# A minibinder against a Flavobacteriaceae 3-oxoacyl-ACP synthase

Target, 3-oxoacyl-ACP synthase: MNRKELKQLVLNVLNNQIEAIQKQISSLSEDAQNDAKSSAGDKHETGLAMMHLEQEKLNAKLIELLDMQQIALKLSENKTIEKVVLGSIVKTNKAVFYLSVPMQPVNYKNTQVFCVSVHAPLIQHLLNKEIGHQVTFNNIPYKILEIY

Starting binder, 94 residues: GEEEEEEEEEGGVRIRAVVKEFEGAEELFPDYRQHPGDISASALKRLQRIFSRIRKKLARAIERTSGSERRRLERMEEEVDTILIYIDYKLDLA

This is the structural model for those sequences.
């Protein structure tokens, strides 16, 4: 497992999502501006209000994605990591976790990797632990096999 | 003593029942690797409860079996664990 390659996979996903949201915001801003210029009278103000609400939702999502991008940019690439910490890849007997940001699982060299925040309940039990540590979470016995 | 012998005959019936229960539950949980986003949070919580119960029954059945039957049950337990880990991920870990 290579932390630099996984970090780049995460950044690629986030960058694609950020670009898509930015395009949606730009398109919605143009539609709202054109609608305001062409609308006559107050009966079209409901449509502009709905466009404003959608802009607020898209902006909030963009801020969330940008926050995740900032976290991902700071993830360690080359330092030796021997404990479960932010930026580590944790291989267990049950699954592989990348302690980064919450997103859909990524496929890395035909292995499914669960991208999780350090705040996830299972991860809280693993933080600062080393290879060989065992925990049972939701009745599943996890054992740390590798830390990258 | 002899009461324990009757429970072991029922243990065989319990093994068949848990295998059948797993097969039925698996049909309710579509291919989680290809369609993970189609299941609601409430449905995921229901499936979590069902598979957790099945996992407990499988663990007990594994303790009472050997050879190829035990290995078959152990593979089922691994599949149940994979399912439960995915459900946890969708609900709580991400």
């Amino acid at each position: 497992m290579n932390r630099k390659e996984l970090k780049q996979l995460v950044l690629n996903v986030l960058n694609n999502q950020i670009e898509a949201i930015q395009k949606q915001i730009s398109s919605l801003s143009e539609d709202a501006q054109n609608d305001a210029k062409s609308s006559a009278g107050d009966k079209h103000e409901t449509g502009l209000a709905m466009m404003h609400l959608e802009q607020e939702k898209l902006n909030a999502k963009l801020i969330e994605l940008l926050d995740m991008q900032q976290i991902a940019l700071k993830l360690s690439e080359n330092k030796t990591i021997e404990k479960v910490v932010l930026g580590s890849i944790v291989k267990t007997n049950k699954a592989v976790f990348y302690l980064s940001v919450p997103m859909q699982p990524v496929n890395y060299k035909n292995t499914q990797v669960f991208c999780v925040s350090v705040h996830a309940p299972l991860i809280q039990h693993l933080l600062n632990k080393e290879i060989g540590h065992q925990v049972t979470f939701n009745n599943i016995p996890y054992k740390i096999l590798e830390i990258y | 003593g002899e009461e324990e012998e009757e429970e072991e005959e029922e243990g065989g019936v319990r093994i068949r029942a848990v295998v059948k229960e797993f097969e039925g539950a698996e049909e309710l949980f579509p291919d989680y690797r290809q369609h993970p986003g189609d299941i609601s949070a409430s449905a995921l919580k229901r499936l979590q409860r069902i598979f957790s119960r099945i996992r407990k029954k499988l663990a007990r059945a594994i303790e009472r079996t050997s050879g190829s039957e035990r290995r078959r049950l152990e593979r089922m337990e691994e599949e149940v664990d994979t399912i439960l880990i995915y459900i946890d991920y969708k609900l709580d870990l991400a």

## The site

The target offered a hydrophobic strand surface around F114, V116 and I140, bordered by loops carrying K94, M103, P121 and N138. Binder helix 3 lay across it. Its I85 and Y89 rested on target F114, D81 formed a salt bridge with target K94, and D88 hydrogen-bonded to target N138. From helix 2, R55 reached the backbone of target N139.

All structures and binding changes here were computed, and none was checked by measurement. Each mutant was made from the running best, initially the starting binder.

## The F114 surface and the N138 loop

T82->E with Y89->V had no appreciable predicted effect on binding, and neither edit was kept. Neither residue at binder position 82 held a lasting contact. Y89 had hydrogen-bonded to the backbone of target M103 and C115, whereas valine retained only the packing on F114 and V116. Binder D92 gained a bond to the target S117 backbone, which may have offset the loss.

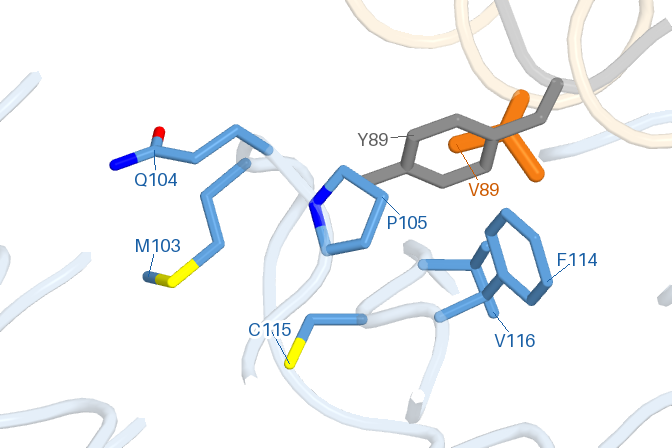
Y89->V near target M103, F114 and V116, with the old side chain gray, the new one orange and target residues blue. These views use one predicted model apiece and draw its polar contacts as dashes; some don't hold up in repeat predictions, and the text doesn't count them.

Benchmarked against the running best, the Q48->E mutant ranked far higher for predicted binding and replaced it. On helix 2, glutamine had only grazed target N138, but glutamate packed against it and formed a hydrogen bond. A carboxylate is a good acceptor for an asparagine amide, and this pairing probably anchored the helix. Binder S52 also engaged target N138 and N139, while Y89 gave up its bonds to the target backbone.

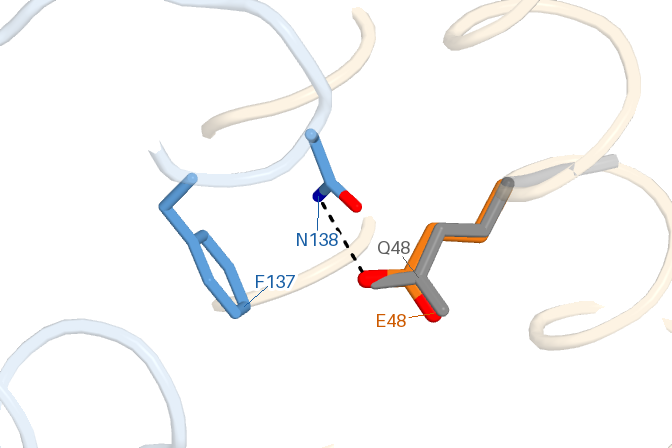
Q48->E beside target F137 and N138, with the old binder laid onto the new pose.

By the model's reckoning, E48->Q with R55->V made a far weaker binder. It could not be placed reliably on the target. The pair undid the glutamate and shortened an arginine that had lain against target N139 and I140, despite the like charge of K94 nearby. The reversal alone would be expected to cost heavily, so the valine's share was unclear.

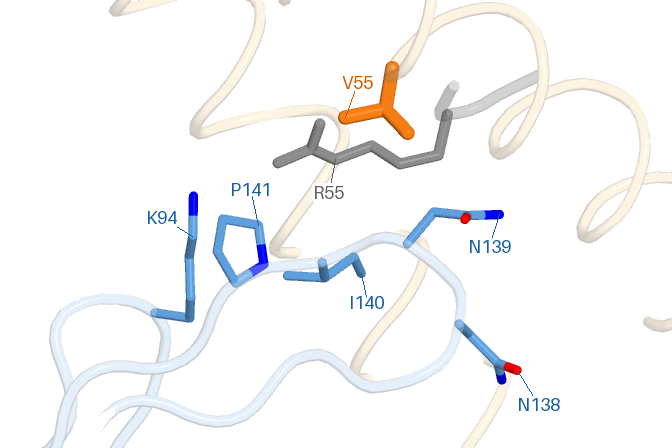
R55->V near target K94, N139 and I140.

## Helix 3 and the loops around P102 and P121

Y89->F yielded a binder predicted to be about equivalent to the running best, and was not kept. Phenylalanine preserved tyrosine's packing on target M103, Q104 and P105 and added F114. The hydroxyl had no hydrogen bond to the target in this pose, which probably explained why it was dispensable.

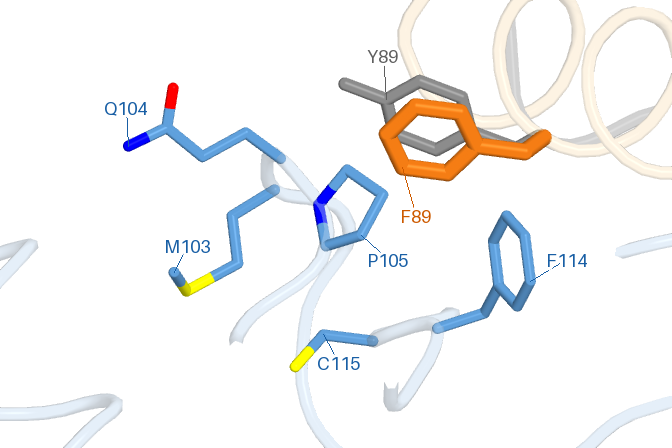
Y89->F beside target M103, Q104, P105 and F114.

In comparison to the running best, the mutant carrying Y89->D and D92->M showed a large loss of predicted affinity. No dependable complex emerged. One edit put a charge where a ring had met a largely nonpolar surface. The other removed an aspartate that had nestled against target P102, S117 and A120, hydrogen-bonding to both the side chain and backbone of S117. Either could have been responsible.

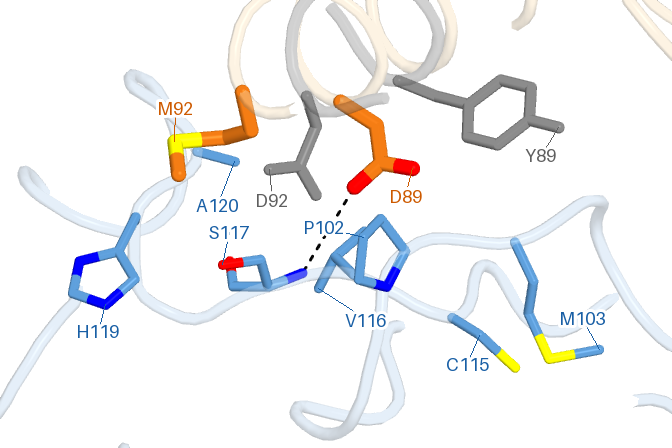
Y89->D and D92->M near target P102, M103, S117 and A120.

D92->L alone was predicted to be strongly unfavorable. Leucine is close to aspartate in shape but cannot accept hydrogen bonds. It lost target S117 and merely brushed A120. Binder Y89 recovered its bonds to the target backbone, but E48 and S52 lost contacts with target N138, suggesting that the whole binder had shifted.

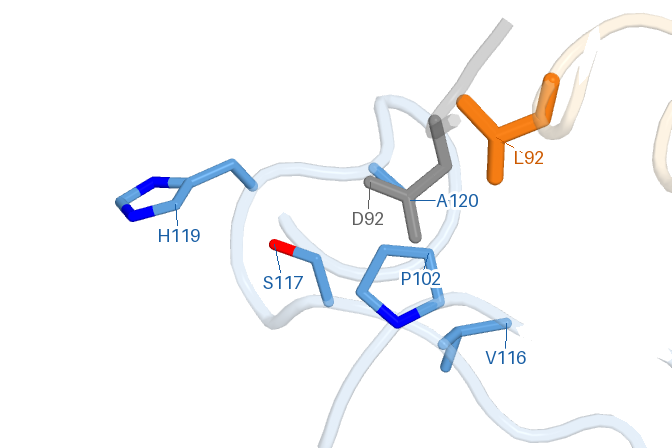
D92->L beside target P102, S117 and A120.

The L93->Q mutant ranked lower for predicted binding than the running best. Near the end of helix 3, leucine had covered target P102 and M103. Glutamine kept P102 but traded the methionine packing for a backbone hydrogen bond, and binder Y86 and D92 slipped off target P105 and P102, respectively. Nonpolar cover seemed worth more here than the new bond.

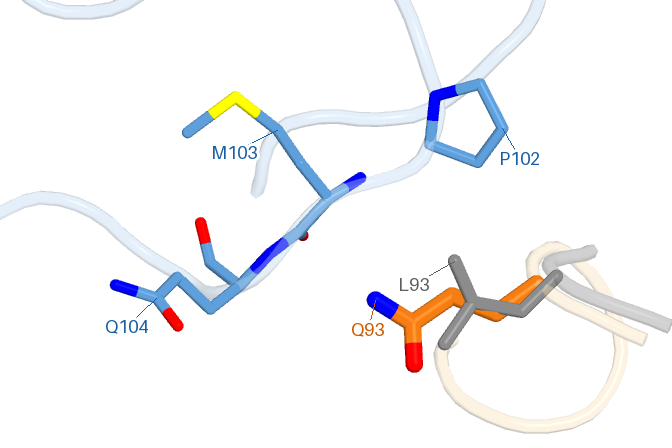
L93->Q beside target P102, M103 and Q104.

The model judged D88->Y a weaker binder than the running best. Aspartate had sat against target P121, whereas tyrosine leaned on N138. Binder E48 and S52 both lost hydrogen bonds to that asparagine, so the large ring may have displaced helix 2 from its partner.

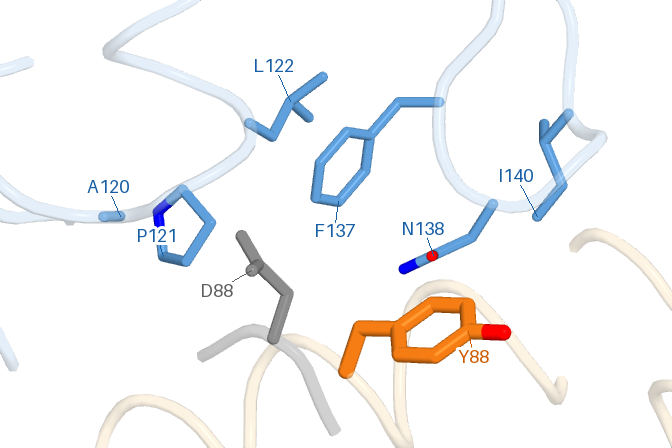
D88->Y among target P121, L122, F137 and N138.

D92->I yielded a much looser binder in the prediction. Its position on the target was uncertain, leaving no new contacts to inspect. Like leucine, isoleucine had no acceptor to offer target S117.

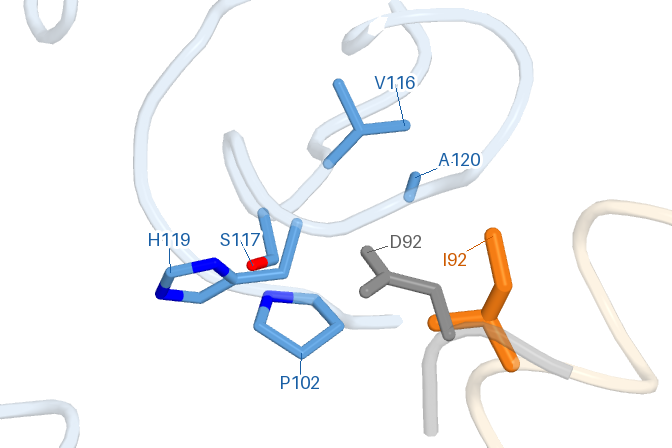
D92->I near target P102, S117 and A120.

With L84->P and D88->E, the binder showed a steep drop in predicted affinity. The model found no convincing placement. Leucine had packed on target N138 and I140, and a proline there would be expected to distort helix 3 as well. The longer acid near target P121 could not be judged separately.

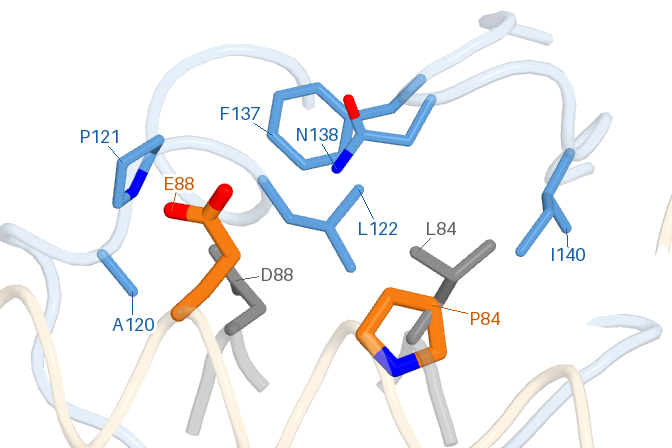
L84->P and D88->E near target P121, N138 and I140.

D92->E was computed to be highly unfavorable. Although it kept the charge, glutamate touched only target A120 and lost the hydrogen bonds to S117. Binder E48 and S52 again lost their packing on target N138. Taken with the nonpolar replacements, this suggested that S117 needed an acceptor at aspartate's particular reach.

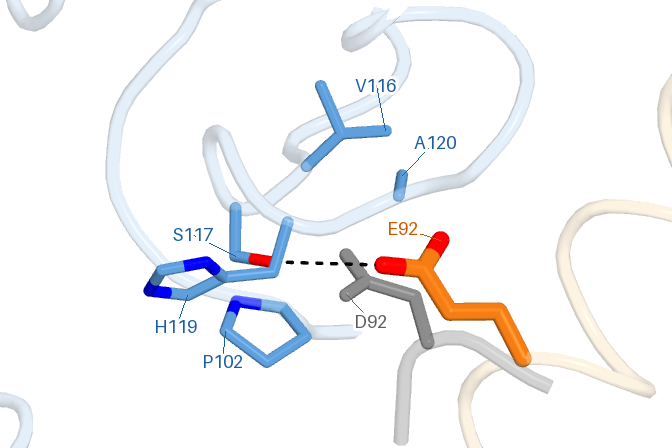
D92->E beside target P102, S117 and A120.

## Helix 2 against N138 and N139

Against the running best, the S52->Y mutant ranked far lower for predicted binding. It gave no trustworthy pose. Serine had fitted closely against target N138 and N139, hydrogen-bonding to both, and there was probably no room for a ring.

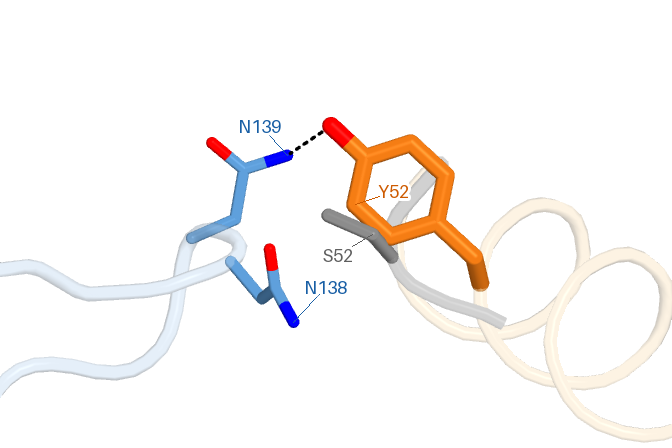
S52->Y beside target N138 and N139.

According to the model, E48->I made a much weaker binder. Isoleucine held no persistent target contact where glutamate had bonded to N138. Binder S52 also lost hydrogen bonds to that loop, and K56 left target N139. As with glutamine at position 48, helix 2 seemed poorly anchored without the carboxylate.

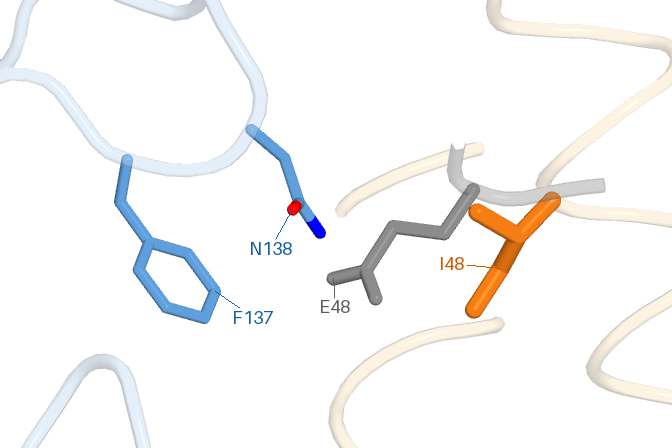
E48->I beside target F137 and N138.

S52->A yielded a tighter predicted binder, which became the running best. Alanine gave up serine's side-chain hydrogen bonds but kept the packing on target N138 and the bond from its own backbone to N139. Binder Y89 picked up target F114, while Y86 left P105. The contacts did not clearly explain the gain. Alanine's helix preference may have helped, and its small size fitted the inference drawn from tyrosine.

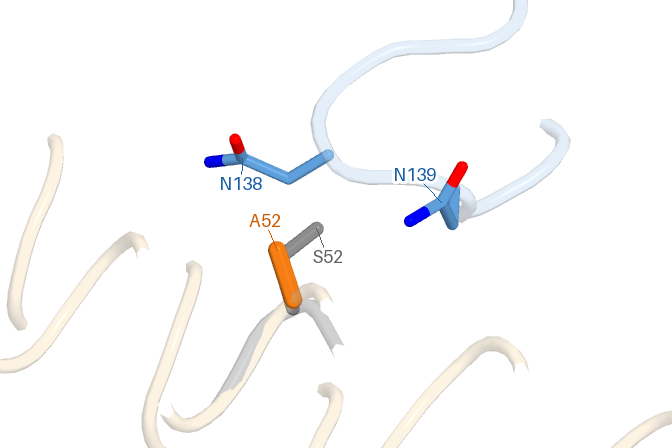
S52->A beside target N138 and N139.

## Helix 3 over L122, F137 and F114

The mutant carrying D88->I and Y89->S showed a gain in predicted affinity over the running best, and both edits were kept. Aspartate had touched target P121 and L122 and bonded to the L122 backbone. Isoleucine instead packed on L122 and F137, a plausible hydrophobic match that avoided tyrosine's intrusion on N138. Serine kept only target F114 from Y89's contacts, while binder Y86 regained target P105. Neither edit was tested alone, so the gain belonged to the pair.

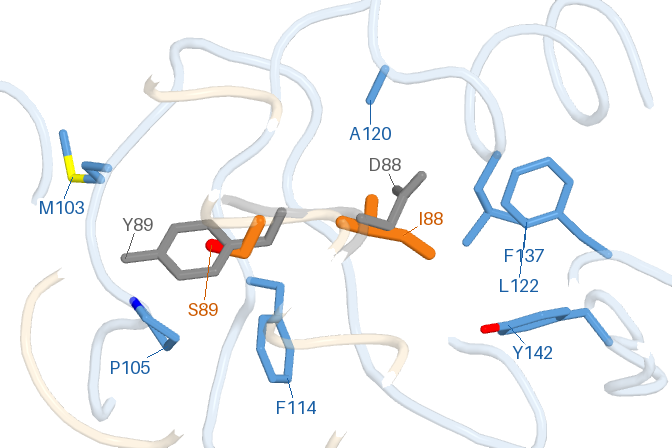
D88->I and Y89->S near target F114, L122 and F137.

## The assembled interface

The best design overall carried Q48->E, S52->A, D88->I and Y89->S. It had a confidently modelled interface and ranked far above the start for predicted binding.

Final binder: GEEEEEEEEEGGVRIRAVVKEFEGAEELFPDYRQHPGDISASALKRLERIFARIRKKLARAIERTSGSERRRLERMEEEVDTILIYIISKLDLA

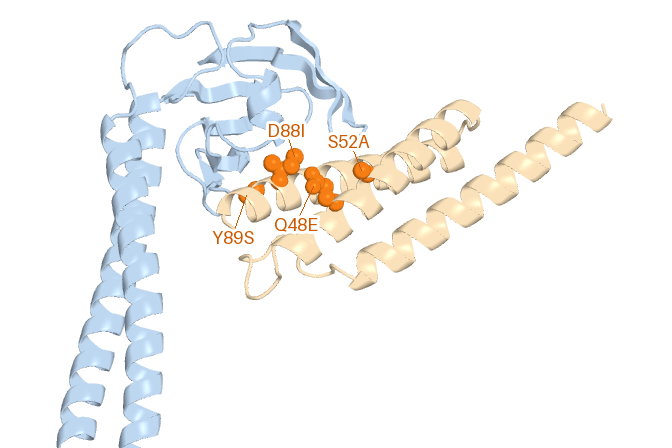
The final complex, with the target pale blue, the binder pale orange and side chains that differ from the start as orange spheres.

The predictions favored a polar anchor on each helix: binder E48 for target N138, and binder D92 for target S117. Both were exacting. Neither glutamine nor isoleucine matched E48, and neither nonpolar residues nor the longer glutamate could stand in for D92. Binder position 52 was best kept small, with alanine preferred.

Elsewhere on helix 3, the predictions favored leucine at 93 over target P102 and M103. Isoleucine at 88 suited target L122 and F137, at least alongside S89, and position 89 appeared fairly tolerant. Binder L84 and I85 covered the target's hydrophobic strands, flanked by R55 and the D81 salt bridge, although their individual worth was not established. The changes to avoid were bulky rings at 52 or 88, glutamine at 93, probably proline within helix 3, and anything that pulled the binder away from target N138 or S117.